# A helical minibinder against a dynactin domain-containing protein

An isoleucine, with an arginine one helical turn away on either side, is the landmark of this site. It lies in a long stripe of hydrophobic side chains, edged with charges, on a helix of the dynactin domain-containing protein from Gongylonema pulchrum.

The target sequence, which may be just one domain: MTTAPTSAGEEGHDAVKAACDARDAIAAERDTLRQQVTDLEQRIKALSTGETSAPHTDNSLREVEDKLREKEGLLQQLSSELNEKEEEIT

The starting minibinder, 66 residues long: SPKIRRARALAAELKRTIRRMDQLLDEAEAAQAAGDYAENDRLMRKVYRLLRRIHRLIRELQDTLN

Predicted starting complex, target first:
Amino acid sequence: MTTAPTSAGEEGHDAVKAACDARDAIAAERDTLRQQVTDLEQRIKALSTGETSAPHTDNSLREVEDKLREKEGLLQQLSSELNEKEEEIT
Amino acid sequence: SPKIRRARALAAELKRTIRRMDQLLDEAEAAQAAGDYAENDRLMRKVYRLLRRIHRLIRELQDTLN
Repeated sequence: MTTAPTSAGEEGHDAVKAACDARDAIAAERDTLRQQVTDLEQRIKALSTGETSAPHTDNSLREVEDKLREKEGLLQQLSSELNEKEEEIT
Repeated sequence: SPKIRRARALAAELKRTIRRMDQLLDEAEAAQAAGDYAENDRLMRKVYRLLRRIHRLIRELQDTLN
């Protein structure tokens, strides 16, 4: 006897099964996407390592150090401002 | 490095968006179990919107790293 899927019962049960199948398919895609993000984060770390080659010239080194200190101060100030705004919103 | 900073920001947004999609999937499952099919439908529409956003963010991250 051929076993066609019973659709009676019917349309409510078929809709529930379809919703469960859709949710399962999305969960599987989510797991794939998580792996993709992990792989991309590894690429970011690899590029960060390759981009850390510093200039070797004397004067360039001093200019880089001065710019880094300036940026650190700006980042610290921005962090303080963001913390103040975060408290205001939440 | 602006390229790396942007890539890290995109990765962080991706992780946040995936976590939000997880929460919506759990809520959709609960609505379905309660027989609230209208709420399940509403939540699943949000899930599909986030899925499209995740795909866009992945493409942007890949473009940034290339």

All structures and outcomes here are computed predictions, untested by experiment.

The binder lays both its helices along the stripe. Its L25, V47 and Y48 gather around that isoleucine, target I26, while its L14, I54, I58, L61 and L65 follow target L33, V37, L40 and I44. At the edge, binder D22 pairs with target R30 and R34, and binder K15 with target E41. Each design is made from the best one so far, the parent, and compared with it.

1. N40H, in the binder's second helix, comes out ahead in the prediction. The asparagine only grazes target A19, whereas the histidine lies against target R23 and hydrogen-bonds to it. Binder I18 also picks up target L33. A neutral imidazole offers an arginine both a flat face and an acceptor nitrogen, which plausibly explains the gain. This design becomes the parent.

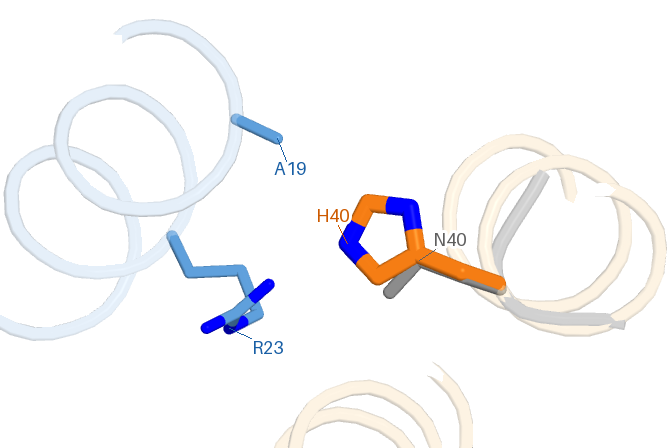
N40H beside target A19 and R23, with the old side chain in gray, the new one in orange and target residues in blue. The close-ups each come from a single predicted structure, whose polar contacts are dashed; some don't hold up in repeat predictions, and the text doesn't count them.

2. K15R and L25Y, both in the first helix, are together predicted to be very harmful. In the parent, K15 touches target V37 and forms a salt bridge with E41, while L25 rests on target I26. The variant cannot be placed reliably. A tyrosine may be too large for the leucine's space, but the mutations cannot be judged separately, and neither is kept.

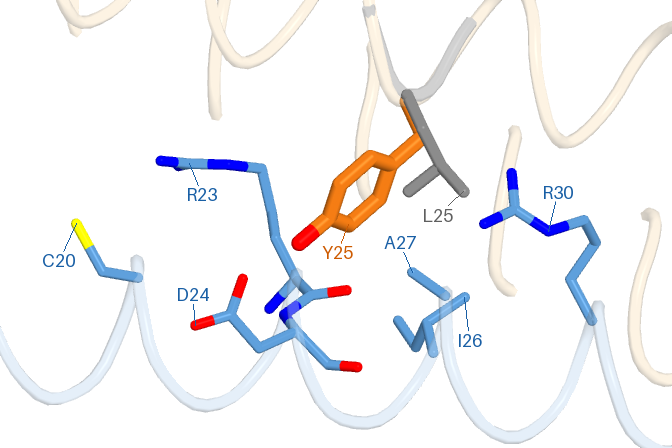
L25Y with the surrounding target residues, including R23, I26, A27 and R30.

3. D22E, in the first helix, is predicted to bind worse. The parent's aspartate pairs with target R30; the glutamate leans on R30 and pairs with R34 as well. Elsewhere, binder H40 gains target A19, and binder Q32 loses its hydrogen bond to the backbone of target V16. These contacts do not clearly explain the decline, though a longer side chain may cost more to hold still. D22 stays.

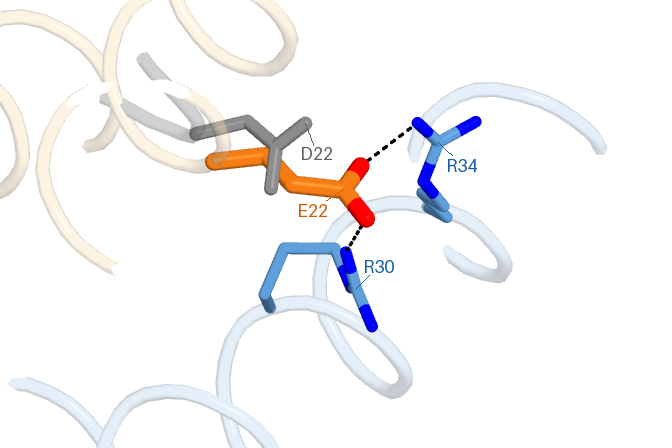
D22E alongside target R30 and R34.

4. H55K, in the second helix, is computed to be favorable. The histidine's hydrogen bond to target E29 goes, and the lysine finds no lasting partner. Binder L25 gains target R23, while binder K15 and I18 let go of target V37 and L33. The benefit is not evident from the contacts; it may come from a positive charge facing a glutamate-rich surface. K55 joins H40 in the parent.

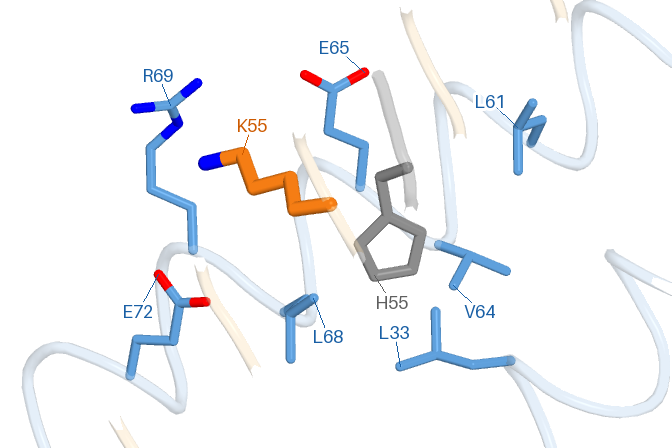
H55K with target residues including L33, E65, L68 and E72.

5. R8E, early in the first helix, comes out level in the prediction. The arginine hydrogen-bonds to target S48, whereas the glutamate lies against target I44, and the binder shifts on the target. Since even a charge reversal is tolerated, that hydrogen bond probably matters little. The parent keeps R8.

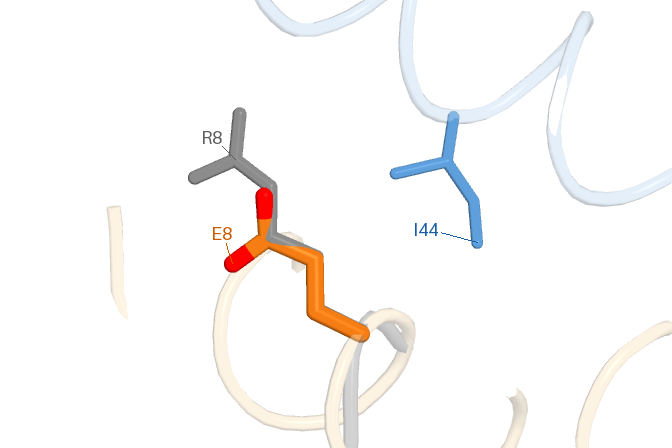
R8E next to target I44.

6. V47Y and R59F, both in the second helix, come out far behind in the prediction. The parent's V47 sits against target I26, and its R59 has no consistent partner. No trustworthy arrangement emerges for the variant. Position 47 is the likelier culprit because it faces the target, though this pair alone cannot establish that. Both mutations are dropped.

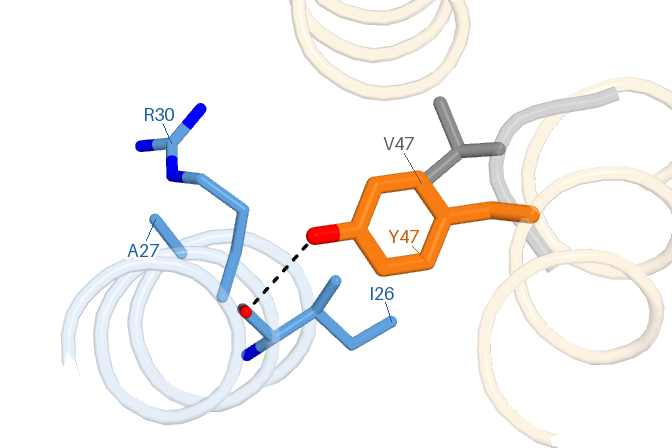
V47Y near target I26, A27 and R30.

7. K55E is computed to be strongly unfavorable. Where the lysine has no fixed partner, the glutamate presses against target E65, acid beside acid. Binder L25 and V47 lose target I26, with L25 moving to A27, and binder Y48 and L51 meet E72 and L68 farther along the target chain. Repulsion is a reasonable inference, and it agrees with lysine's advantage over histidine. K55 remains.

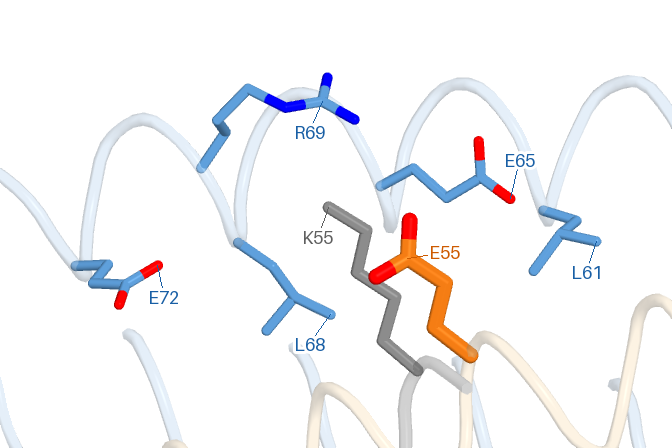
K55E with target L61, E65, L68, R69 and E72.

8. Y48W, in the second helix, is predicted to be harmless but no help. Either ring rests on target I26. With tryptophan, binder L25 slips off target R23, and binder Q32 loses its bond to the target V16 backbone. Extra aromatic surface seems to buy nothing here, and the parent is unchanged.

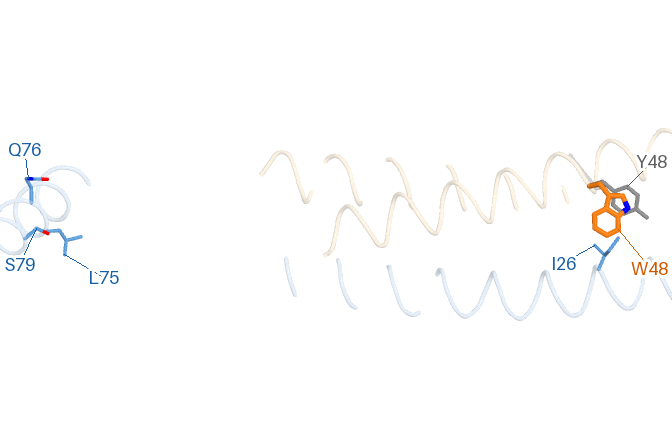
Y48W with target I26, L75, Q76 and S79.

9. R59Y leaves the prediction essentially where it was. Neither side chain engages the target consistently, and the only other change is that binder L25 leaves target R23. Position 59 appears to lie outside the interface, where an aromatic ring is tolerated but has nothing to do. The mutation is not carried forward.

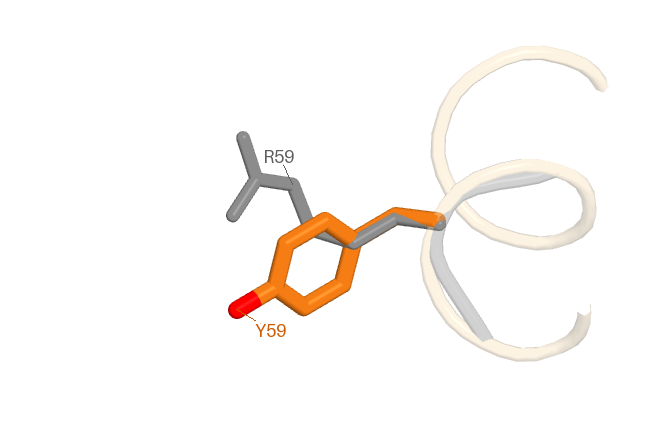
R59Y, with no target residue near enough to be drawn.

10. V47Y, now by itself, is predicted to bind far worse. The parent's valine nestles against target I26, but with tyrosine the complex has no dependable geometry. This mutation is therefore enough to account for the result of design 6. Most likely the ring cannot fit where the helices approach so closely. V47 is retained.

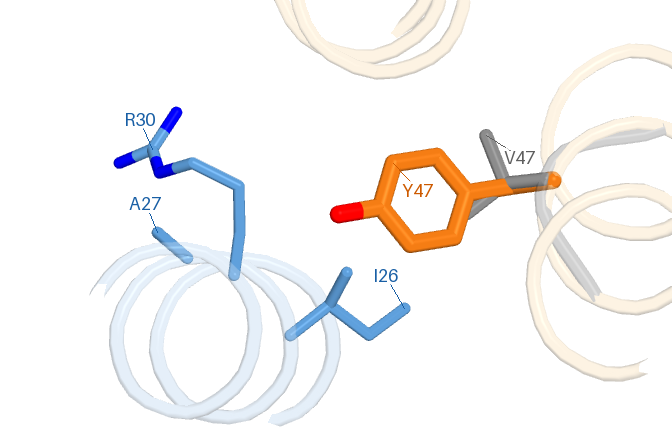
V47Y beside target I26, A27 and R30.

11. Y37H, at the start of the second helix, is computed to be neutral. The tyrosine merely brushes target V16, and the histidine makes no persistent contact. Binder Q32 again gives up the target V16 backbone at no evident cost, which suggests that this tip of the interface bears little load. Y37 stays.

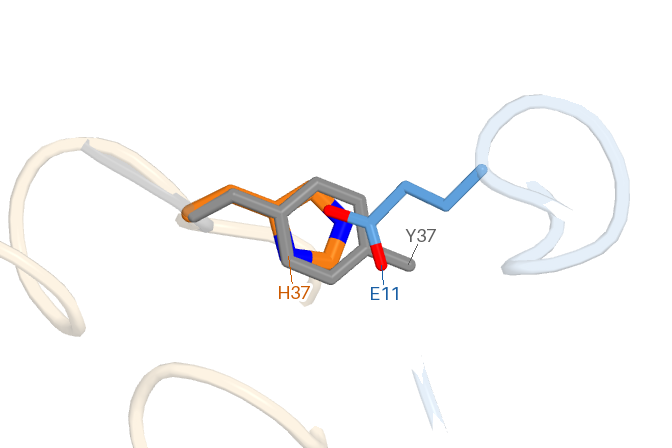
Y37H near target E11.

12. I18L and A28I, both in the first helix, finish about even with the parent in the prediction. Residue 18 keeps target R34 but trades R30 for V37, and residue 28 goes from skimming target R23 to resting on it. Binder L25 and H40 gain packing, but the binder's E29 and Q32 lose target R23, and Q32 also loses target V16. Gains and losses may simply cancel; neither mutation is kept.

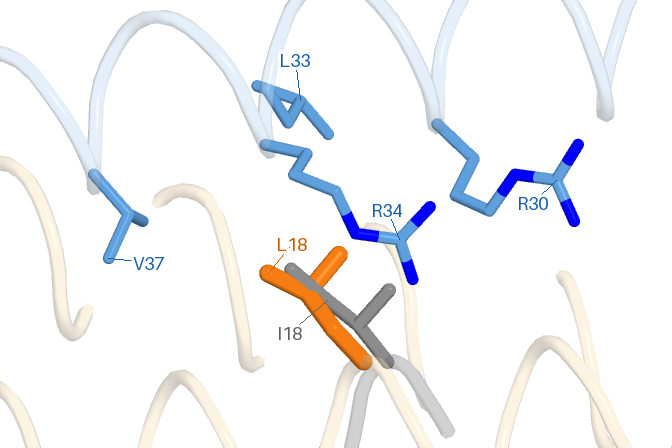
I18L among target R30, L33, R34 and V37.

13. I54F, in the second helix, is predicted to be harmful. The isoleucine covers target L33, and the phenylalanine extends to V37 too. Far from the mutation, binder L25 moves from target R23 to A27, and binder N66 loses its hydrogen bond to target R43. The ring may wedge the helices out of their preferred alignment, outweighing the added contact. The parent keeps I54.

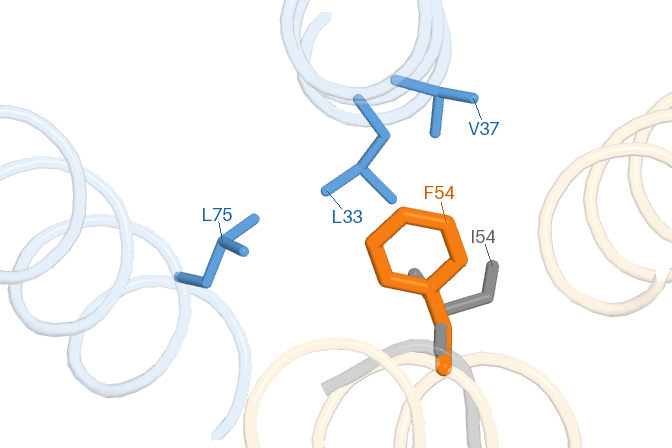
I54F with target L33, V37 and L75.

14. With M21D, in the first helix, the design falls behind in the prediction. Methionine lies along target R30, whereas the short aspartate hardly reaches R30 or I26 and forms no salt bridge. An acid near an arginine looks attractive, but here it probably replaces useful nonpolar packing with a poorly solvated charge. The mutation is discarded.

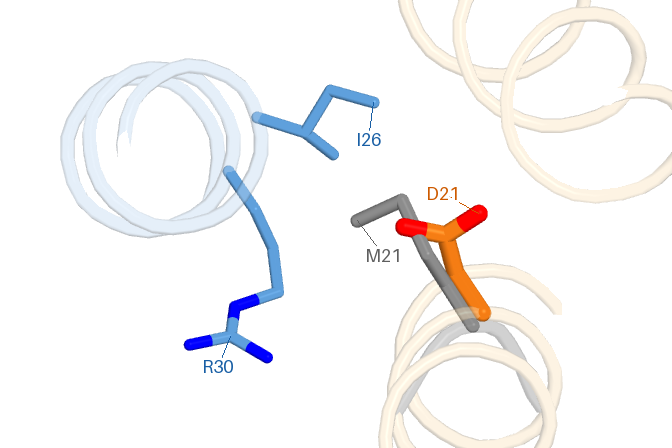
M21D beside target I26 and R30.

15. D41V, early in the second helix, is computed to be highly unfavorable. The aspartate has no regular contact with the target, yet the valine variant cannot be positioned with any confidence. The contacts offer no explanation. Valine's weak helix propensity or the loss of a charge might disturb the binder itself, but that is conjecture. D41 stays.

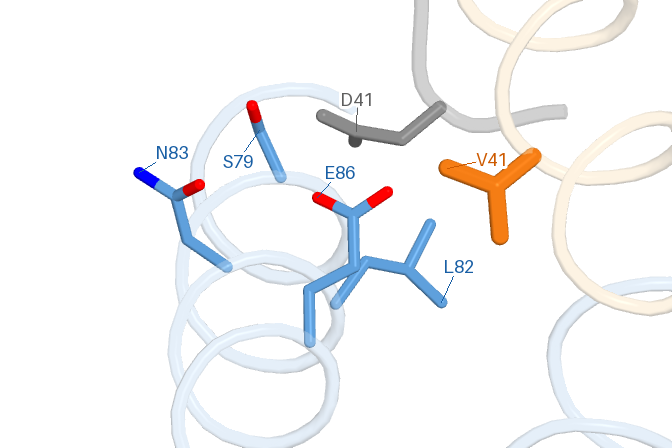
D41V with target S79, L82, N83 and E86.

16. D22Y and Q32F, both in the first helix, give a design predicted to bind much worse. In the parent, D22 forms salt bridges with target R30 and R34, and Q32 hydrogen-bonds to target R23 and the V16 backbone. The variant yields no reliable complex. Losing these polar partners for the arginines is a plausible cause, as is the added bulk, but the blame cannot be divided. Neither mutation is kept.

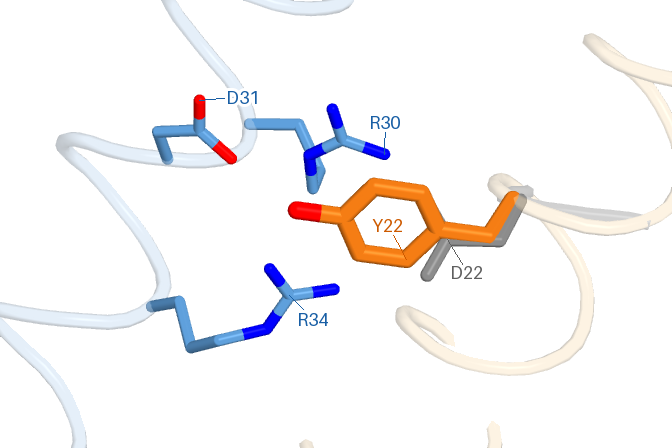
D22Y alongside target R30, D31 and R34.

17. A11Y in the first helix and K55R in the second together come out behind in the prediction. The alanine scarcely reaches target E41 and I44; the tyrosine covers these and V37, and hydrogen-bonds to E41. Unlike the parent's lysine, R55 forms a salt bridge with target E29. Binder K15, however, loses its bridge to target E41. The tyrosine may be displacing a better partner, though neither mutation is tested alone. The parent stands.

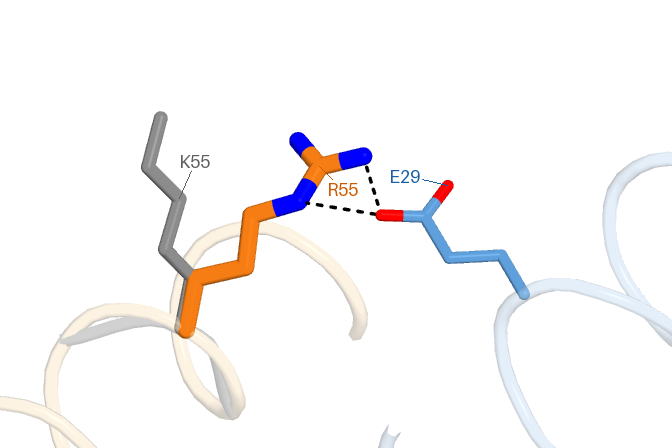
K55R next to target E29.

18. M21V in the first helix and Y48R in the second are together predicted to be helpful. Valine preserves the methionine's packing against target R30, while arginine exchanges the tyrosine's hold on target I26 for a light touch on A22 and I26. Binder L25 moves from target R23 to A27, and binder Y37 and H40 settle onto target A15 and A19. Binder V47 loses target I26, and binder Q32 the target V16 backbone. This end may seat better, or the added charge may suit the acidic target, but neither mutation can take the credit alone. Both are kept.

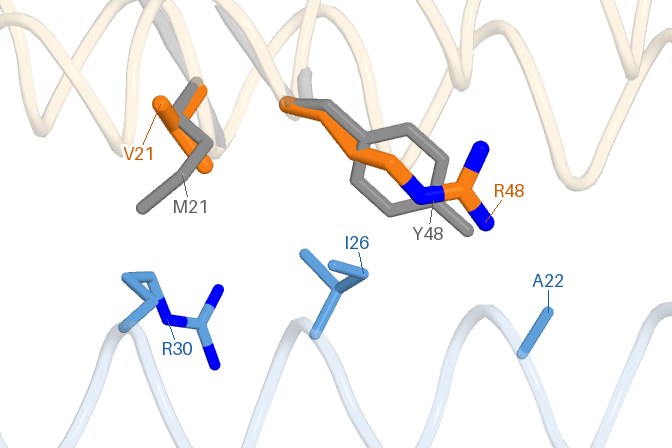
Y48R and M21V around target A22, I26 and R30.

Design 18 is the best overall, carrying M21V, N40H, Y48R and H55K. It comes out far ahead of the starting binder in the prediction, and its interface is modelled with confidence.

Its sequence: SPKIRRARALAAELKRTIRRVDQLLDEAEAAQAAGDYAEHDRLMRKVRRLLRRIKRLIRELQDTLN

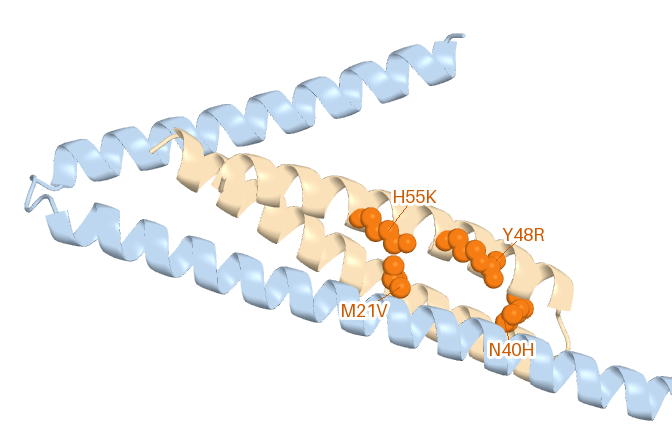
The whole final complex, with the target in pale blue, the binder in pale orange and side chains that differ from the start as orange spheres.

What the predictions favor against this target is, first, a long seam of moderately sized nonpolar side chains. In the final model, binder L25, M44 and L51 surround target I26; binder L14, I54 and I58 cover target L33 and V37; and binder I4, A7, L61 and L65 continue along target L40, I44 and L47. Many of these positions are never varied, so their roles rest on the modelled structure. Binder position 21 appears to want a nonpolar side chain against target R30, whereas position 48 need not be aromatic.

Along the edges, the predictions favor polar partners for the target's charges. Histidine at binder position 40 joins Q32 at target R23, aspartate at 22 serves target R30 and R34 better than glutamate does, and binder K15 pairs with target E41. Position 55 does best with lysine, which in the final model forms a salt bridge with target E29.

The predictions argue against tyrosine at binder position 47, phenylalanine at 54, an acid at 21 or 55, and valine in place of D41. Aromatic residues at 11, 22, 25 and 32 are also suspect, though only on the evidence of paired mutations. Within the seam, compact side chains are the safer choice, even where a larger one would touch more of the target.